Antibody Fv variants against the ATP synthase epsilon chain

The starting design is an antibody Fv with no settled placement on its target, the ATP synthase epsilon chain from Planctomycetota. Nothing here is measured in a lab: both the structures and the effects of mutations are computed.

Target sequence: MVGLLRGKFQVVLLTPKAKLLEARVGSVVLPAHDGQMGILRNHCPTLAELGFGVMQVREIADRSDAFYIIEGGFVRISENHVTVLAYAVTTFEGKTAKEADLMVSHAQSVVAGQEYIRSQQESISRKKAEYIIQMAELAAVQSPEMTDQ

Starting design: VH: EVQLVESGGGLVQPGGSLRLSCAASGFTFSDYEMNWVRQAPGKGLEWVGEIRRFLNKVTTHYAESVKGRFTISRDDSKNSLYLQMNSLKTEDTAVYYCARLYKIFSGFDLYPDEEAPWGQGTTVTVSS VL: DIVMTQTPLSLSVTPGQPASISCKSSQSLLLPGPGTFLNWVLQKPGQSPQRLIYEVSKRFSGVPDRFSGSGSGTDFTLKISRVEAEDVGVYYCMQYLGNSTFGQGTKLEIK

Computed backbone of the complex, before any changes:
Amino acid sequence: MVGLLRGKFQVVLLTPKAKLLEARVGSVVLPAHDGQMGILRNHCPTLAELGFGVMQVREIADRSDAFYIIEGGFVRISENHVTVLAYAVTTFEGKTAKEADLMVSHAQSVVAGQEYIRSQQESISRKKAEYIIQMAELAAVQSPEMTDQ
Amino acid sequence: EVQLVESGGGLVQPGGSLRLSCAASGFTFSDYEMNWVRQAPGKGLEWVGEIRRFLNKVTTHYAESVKGRFTISRDDSKNSLYLQMNSLKTEDTAVYYCARLYKIFSGFDLYPDEEAPWGQGTTVTVSS
Amino acid sequence: DIVMTQTPLSLSVTPGQPASISCKSSQSLLLPGPGTFLNWVLQKPGQSPQRLIYEVSKRFSGVPDRFSGSGSGTDFTLKISRVEAEDVGVYYCMQYLGNSTFGQGTKLEIK
Repeated sequence: MVGLLRGKFQVVLLTPKAKLLEARVGSVVLPAHDGQMGILRNHCPTLAELGFGVMQVREIADRSDAFYIIEGGFVRISENHVTVLAYAVTTFEGKTAKEADLMVSHAQSVVAGQEYIRSQQESISRKKAEYIIQMAELAAVQSPEMTDQ
Repeated sequence: EVQLVESGGGLVQPGGSLRLSCAASGFTFSDYEMNWVRQAPGKGLEWVGEIRRFLNKVTTHYAESVKGRFTISRDDSKNSLYLQMNSLKTEDTAVYYCARLYKIFSGFDLYPDEEAPWGQGTTVTVSS
Repeated sequence: DIVMTQTPLSLSVTPGQPASISCKSSQSLLLPGPGTFLNWVLQKPGQSPQRLIYEVSKRFSGVPDRFSGSGSGTDFTLKISRVEAEDVGVYYCMQYLGNSTFGQGTKLEIK
């Protein structure tokens, strides 16, 4: 019922290095410091601290839904503009299917306690690995189960 | 002892079809992504495509030069990898290898890659 | 596709002397977390290719320790500390971050 009244609003996702998203969207879910925060058009003015978790962006104009792991930051909501300032972001956006699969496989090995990653690269925390797996599961709901041609 | 053995090569006319097979042994075949690589006479190595699992789905990727014409499949119960080649062109003439090109872990298993398995290759000649 | 460029394309080395092969990628091969997606492959005369180095610097089982790999990001090097007659062949760098691609190959010969 509420969804039938949803309009779109502007969202911007920023890190110190880059603007990762700027789009009109139908809904956003954020990892607020104390739980998940859902945002629809006409959300009240808000300034809130973000925790560690998955940002979900749905009903984006002219493209698929997007998912981002947020590692702290702030959100400002005013006049149907949502600005997310994240300290660090991990995402499958801009990555090929193979790159995403490699990230997920690595995360699975970290969660399993295996020594797959004894390489020259930084390891990731178990917490971040769990969110990478969660993000992959959310993204997979939108993709058909089939081979890539 | 890890082994990969290709078969099914031969002479075919342009526009024809061939199906290559690769028989695997000595490792848990279902745990690995598999690749086809080719080498035209006197030329370097060219990757053809791959097949792997992602989130319990089988995925394939292809070099642009073969996309839409070649299809990779596998039968884990038979430890076999396949390459179906359609609409063959003279530039597809090459030795075709099946290979594990890189180390990737499957699920919860970690396998030391003590041997780098490439097959011996099978020759495909596309000529009038 | 990610382009891999090798130099030199041909190398003639006196036995017992070192050899060095450069490989450059058109974009970074590092994926933070999983690592760097660069391998080296050797094809000896009349043989199928064989794996040599994975993850930039790690030797596959059975590869002599005179082989070493190094580099980061887009610039990679394979070194042979003392070339032996059995090292003759064509050396390829290969990336597998995207659709896999090979360098042009470096032919190593003994003079």

Residues are numbered sequentially along each chain, not by an antibody convention. Each step mutates the parent, meaning the best design so far, and is compared with it.

1. With light-chain L97V in place, the binder is predicted to underperform the parent. The mutation shortens a hydrophobic side chain in CDR-L3. Neither version can be placed reliably on the target, so contacts cannot explain the loss. Leucine stays.

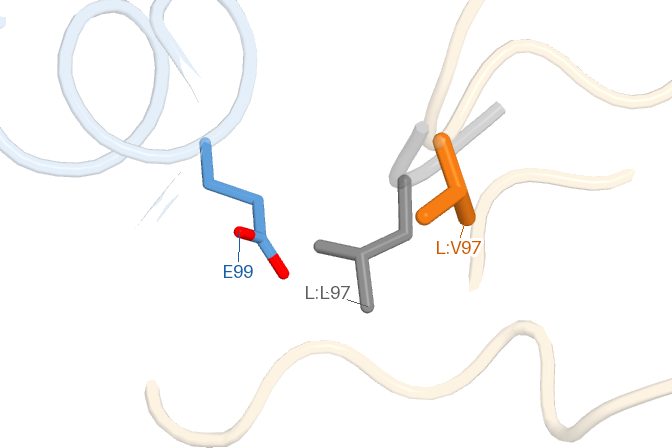
Light-chain L97V near target E99, with the old side chain gray, the new one orange and the target residue blue. In every panel, a dashed line is a polar contact in that particular model; the discussion ignores those that don't recur across predictions.

2. After heavy-chain Y102E with light-chain G33S and S57K, the binder is expected to lose affinity relative to the parent. The mutations put an acid in CDR-H3, a small polar side chain in CDR-L1 and a positive charge in CDR-L2. The pose remains uncertain and no single mutation can be blamed. All three are dropped.

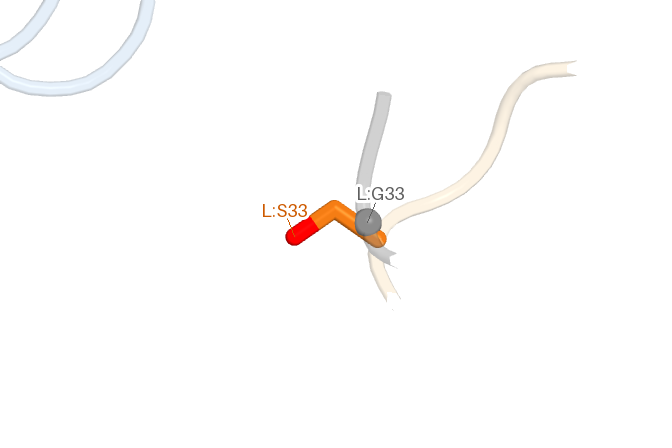
Light-chain G33S, with the old binder laid onto the new pose and no target residue close enough to draw.

3. In terms of predicted binding, heavy-chain V58Q is a setback from the parent. A small, branched hydrophobic residue in CDR-H2 becomes a longer, polar one. There are no dependable contacts to compare before or after, and valine is retained.

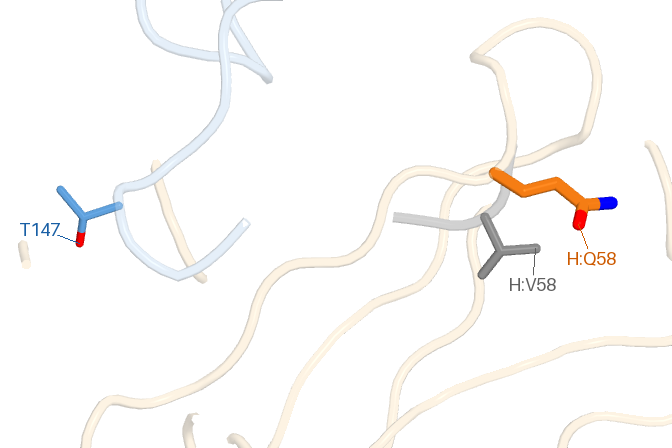
Heavy-chain V58Q beside target T147.

4. Heavy-chain Y102Q leaves the modelled hold on the target tighter than the parent's. The binder now adopts a defined pose, although this CDR-H3 glutamine makes no consistent contact with the target. The benefit may be indirect: replacing a bulky ring with a slimmer, neutral side chain could let the surrounding loops settle. The mutation is carried forward.

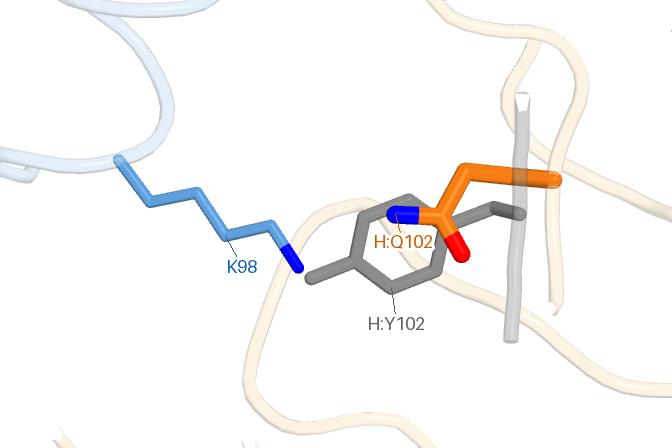
Heavy-chain Y102Q beside target K98.

5. For heavy-chain F54K, the predicted result against the parent is worse. The CDR-H2 phenylalanine rests against D101 and V104 on a target helix, and with lysine the pose becomes uncertain. Although lysine could in principle pair with the aspartate, the broad nonpolar ring seems to suit this surface better. Phenylalanine stays.

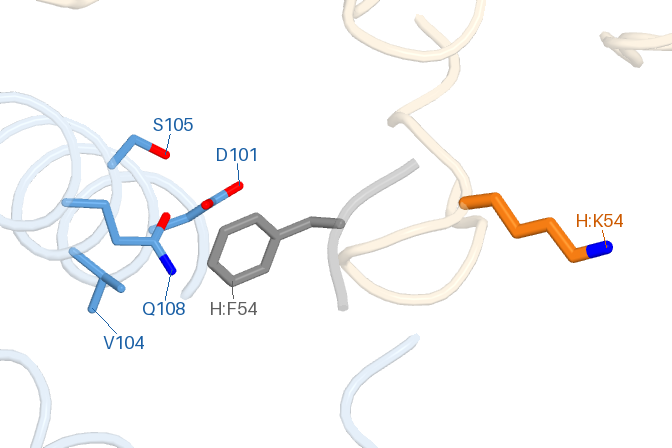
Heavy-chain F54K laid onto the parent's pose, with target D101, V104, S105 and Q108.

6. Heavy-chain K57I, compared with the parent, is predicted to reduce affinity sharply. The CDR-H2 lysine hydrogen-bonds to the backbone of target P144 and lies against target E145. Isoleucine has no side-chain donor or positive charge to offer this acidic stretch of loop, which may be why the variant has no clear placement. It is discarded.

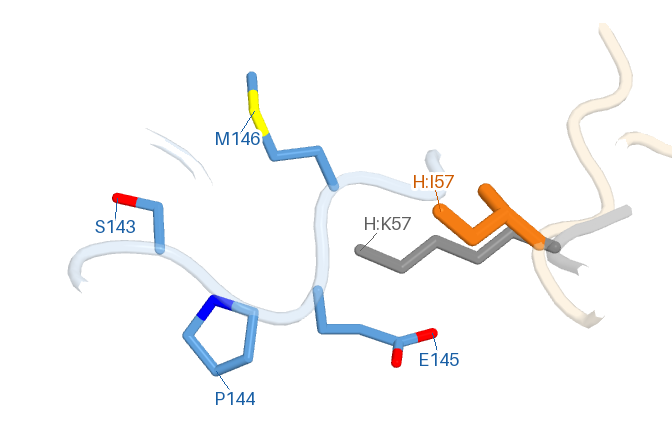
Heavy-chain K57I laid onto the parent's pose, with target S143, P144, E145 and M146.

7. With heavy-chain Y111I in place, the binder is predicted to roughly match the parent. The CDR-H3 tyrosine only grazes target Y116, whereas isoleucine packs against it, and the pose shifts. Heavy-chain E50 and H61 now touch target K98, and heavy-chain Q102 hydrogen-bonds to it. Meanwhile heavy-chain F54 leaves target D101, heavy-chain F105 leaves target S105, and light-chain L31 leaves target E99. The gains and losses seem to cancel, and the parent stands.

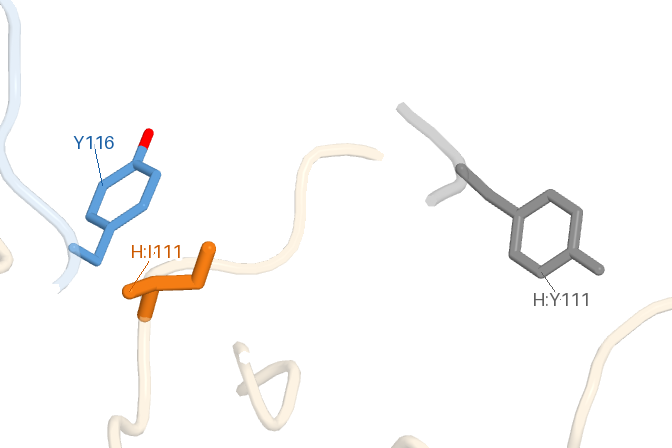
Heavy-chain Y111I beside target Y116, with the old binder laid onto the new pose.

8. After heavy-chain K57V, the binder is expected to show a large loss in affinity relative to the parent. Valine cannot reproduce the lysine's hydrogen bond to target P144, and the pose is again unresolved. Two branched hydrophobic replacements now suggest that this position needs reach, a polar tip or both. Lysine stays.

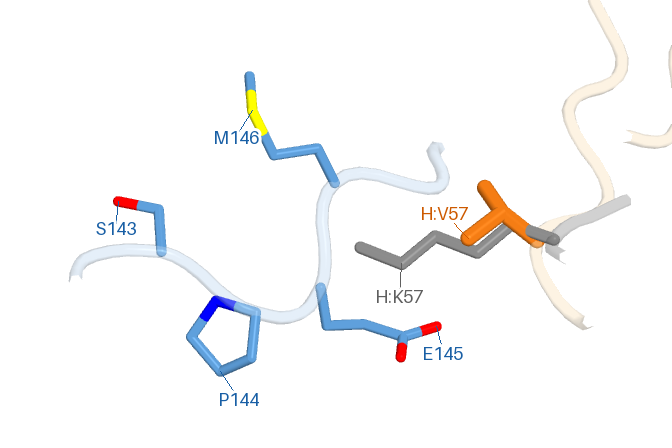
Heavy-chain K57V laid onto the parent's pose, with target S143 through M146.

9. In terms of predicted binding, heavy-chain F105Y is neither a clear gain nor a clear loss. The parent's CDR-H3 phenylalanine packs against target S105 and H106, while tyrosine just brushes target D101 and S105. The lighter contact carries no evident cost, which the contacts alone do not explain. The parent is unchanged.

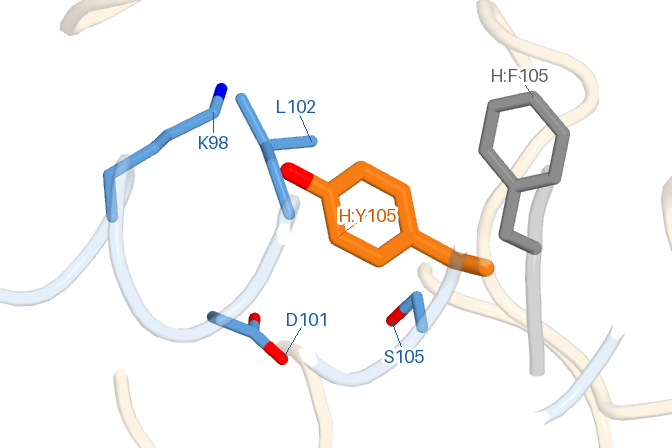
Heavy-chain F105Y near target K98, D101, L102 and S105, with the old binder laid onto the new pose.

10. Heavy-chain R52Y and K103I with light-chain P34I leave the modelled hold far looser than the parent's. In the parent, heavy-chain R52 forms a salt bridge with target D101, light-chain P34 sits on target M103 and H106, and heavy-chain K103 has no stable partner. The variant has no reliable pose. Losing the salt bridge is a plausible cause, but the effects are not separated, and none of the mutations is kept.

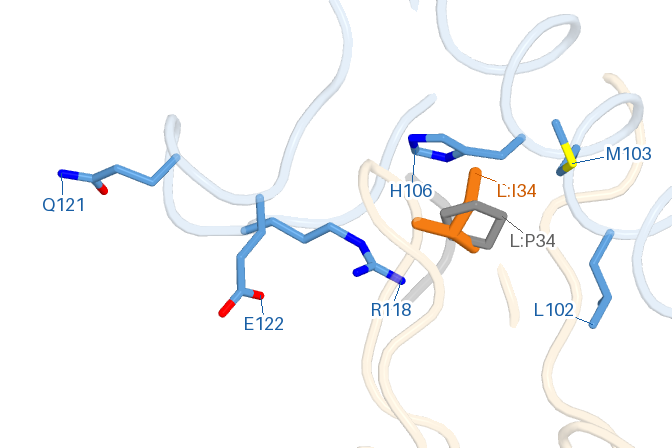
Light-chain P34I among target L102, M103, H106, R118, Q121 and E122.

11. For light-chain G35Y, F37Y and Y96K together, the predicted result is far worse than the parent's. Beforehand, light-chain F37 touches target L102, the backbone of light-chain Y96 hydrogen-bonds to target K98, and light-chain G35 makes no lasting contact. Afterward the binder cannot be placed with confidence. Added bulk in CDR-L1 or a positive charge near the target lysine could be responsible. The set is dropped.

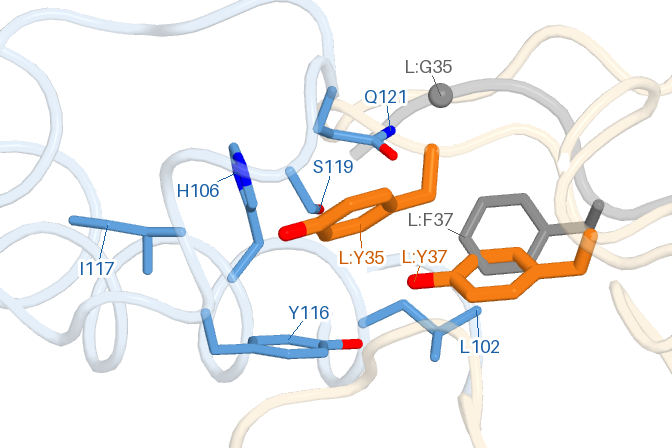
Light-chain G35Y and F37Y laid onto the parent's pose, with target residues including L102, H106 and Y116.

12. Light-chain F37I, compared with the parent, is predicted to reduce affinity greatly. The CDR-L1 ring lies against target L102, and without it the pose is undefined. Isoleucine is also hydrophobic, so the shape and reach of phenylalanine probably matter here. Phenylalanine is retained.

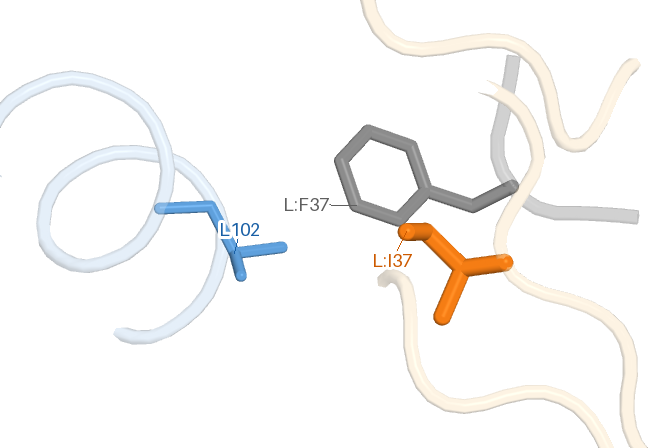
Light-chain F37I beside target L102.

13. With heavy-chain F105S in place, the binder is predicted to fall short of the parent. Serine removes the ring that covers target S105 and H106, and no dependable pose remains. Since tyrosine is tolerated in step 9, the position seems to need a large or aromatic side chain. Serine is not adopted.

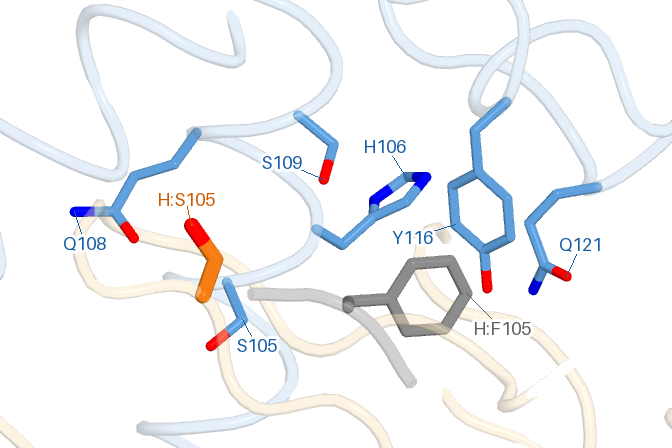
Heavy-chain F105S laid onto the parent's pose, with target residues including S105, H106, Q108 and S109.

14. After light-chain P34V, the binder is expected to gain affinity over the parent. Valine meets the same target residues as proline, M103 and H106, while heavy-chain F105 loses touch with target S105. No new contact accounts for the gain, though valine may fit the helix better or free the CDR-L1 backbone from proline's constraint. This variant becomes the parent.

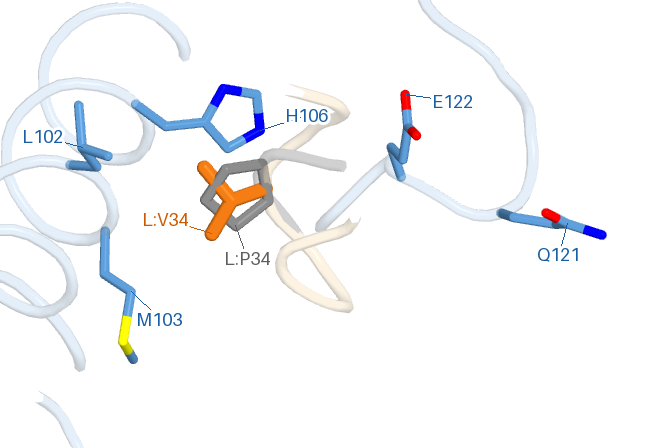
Light-chain P34V among target L102, M103, H106, Q121 and E122.

15. In terms of predicted binding, heavy-chain E33W is an improvement over the parent. The CDR-H1 glutamate has no consistent contact, whereas tryptophan lies across target D101 and L102. Heavy-chain F105 also picks up target L102, and heavy-chain F54 gives up target A100. The indole probably fills space against the helix, and removing an acid near the target aspartate may help too. The mutation is carried forward.

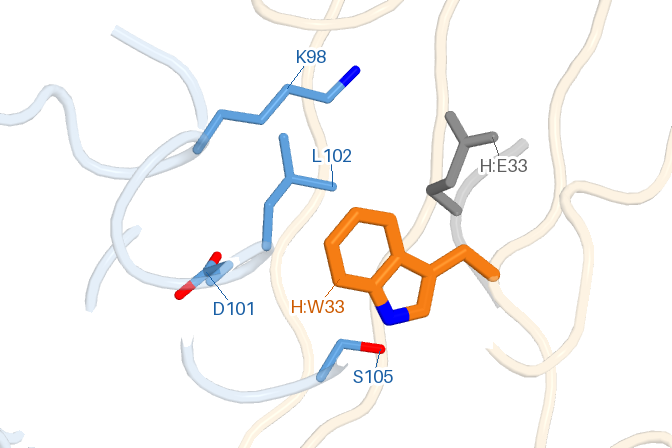
Heavy-chain E33W with target K98, D101, L102 and S105.

16. Heavy-chain F105Y and F108G with light-chain Y96S leave the modelled hold tighter than the parent's. The ring at heavy-chain 105 moves along the target helix from L102, S105 and H106 to Q108 and S109. Heavy-chain 108 trades a glancing contact with target S109 for one with target Q114. Light-chain 96 keeps its backbone hydrogen bond to target K98, which evidently needs no ring. Shedding two bulky side chains may let the loops resettle, but credit belongs to the set, and all three are kept.

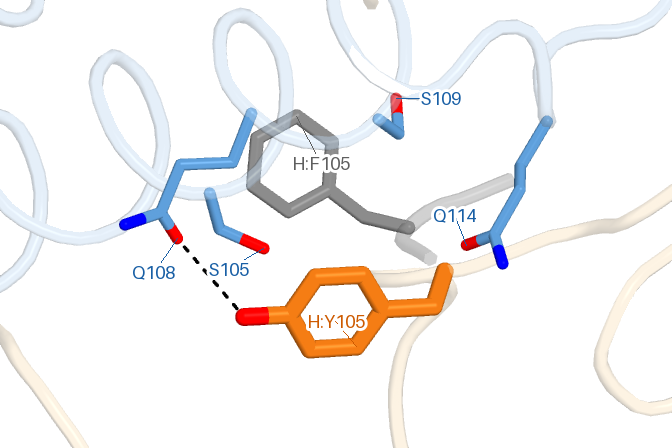
Heavy-chain F105Y near target S105, Q108, S109 and Q114, with the old binder laid onto the new pose.

17. Heavy-chain Y105F, compared with the parent, is predicted to leave affinity about the same. Phenylalanine keeps the contacts with target Q108 and S109, and adds packing and a backbone hydrogen bond to target S105. Together with step 9, this suggests that the hydroxyl matters little and that the gain in step 16 comes from one or both of the other mutations. Tyrosine stays.

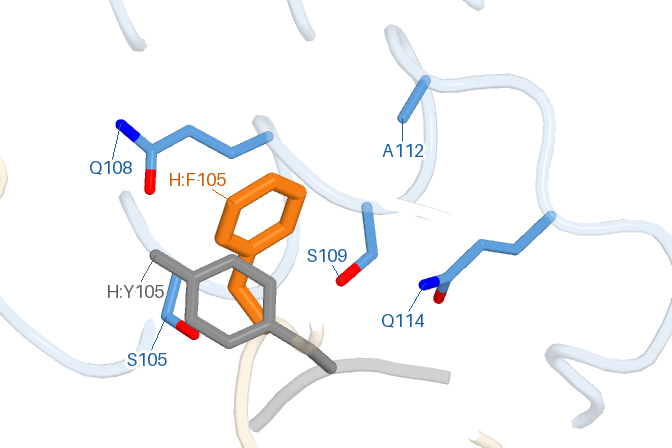
Heavy-chain Y105F with target S105, Q108, S109, A112 and Q114.

The best design overall is the variant from step 16. It carries heavy-chain E33W, Y102Q, F105Y and F108G, and light-chain P34V and Y96S. It is predicted to bind far better than the starting design, with moderate confidence in the interface.

Final design: VH: EVQLVESGGGLVQPGGSLRLSCAASGFTFSDYWMNWVRQAPGKGLEWVGEIRRFLNKVTTHYAESVKGRFTISRDDSKNSLYLQMNSLKTEDTAVYYCARLQKIYSGGDLYPDEEAPWGQGTTVTVSS VL: DIVMTQTPLSLSVTPGQPASISCKSSQSLLLPGVGTFLNWVLQKPGQSPQRLIYEVSKRFSGVPDRFSGSGSGTDFTLKISRVEAEDVGVYYCMQSLGNSTFGQGTKLEIK

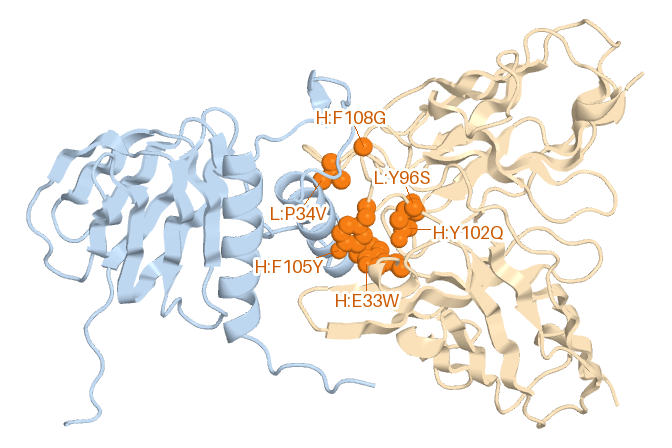
The final complex, with the target pale blue, the binder pale orange and side chains that differ from the start as orange spheres.

The predictions favor a binder that covers the target's helical stretch from K98 to S109, pairing its charges and burying its hydrophobic residues. Heavy-chain E50 and R52 form salt bridges with target K98 and D101 respectively, and the backbones of light-chain S96 and G98 also bond to that lysine. Aromatic rings are favored at heavy-chain 33 and light-chain 37 against target L102, at heavy-chain 54 against target D101 and V104, and at heavy-chain 105, where phenylalanine and tyrosine serve about equally. Light-chain L31 and V34 supply aliphatic cover for target M103. In the target's loops, lysine is favored at heavy-chain 57 beside target E145, while light-chain E55 and K58, both untested, hydrogen-bond to target Y116.

The predictions also prefer glutamine to tyrosine at heavy-chain 102, and small residues at heavy-chain 108 and light-chain 96, taken together. They argue against branched hydrophobic residues at heavy-chain 57 and against removing the rings at heavy-chain 54, heavy-chain 105 or light-chain 37. Replacing heavy-chain R52 also looks risky, though that evidence comes only from a combination of mutations.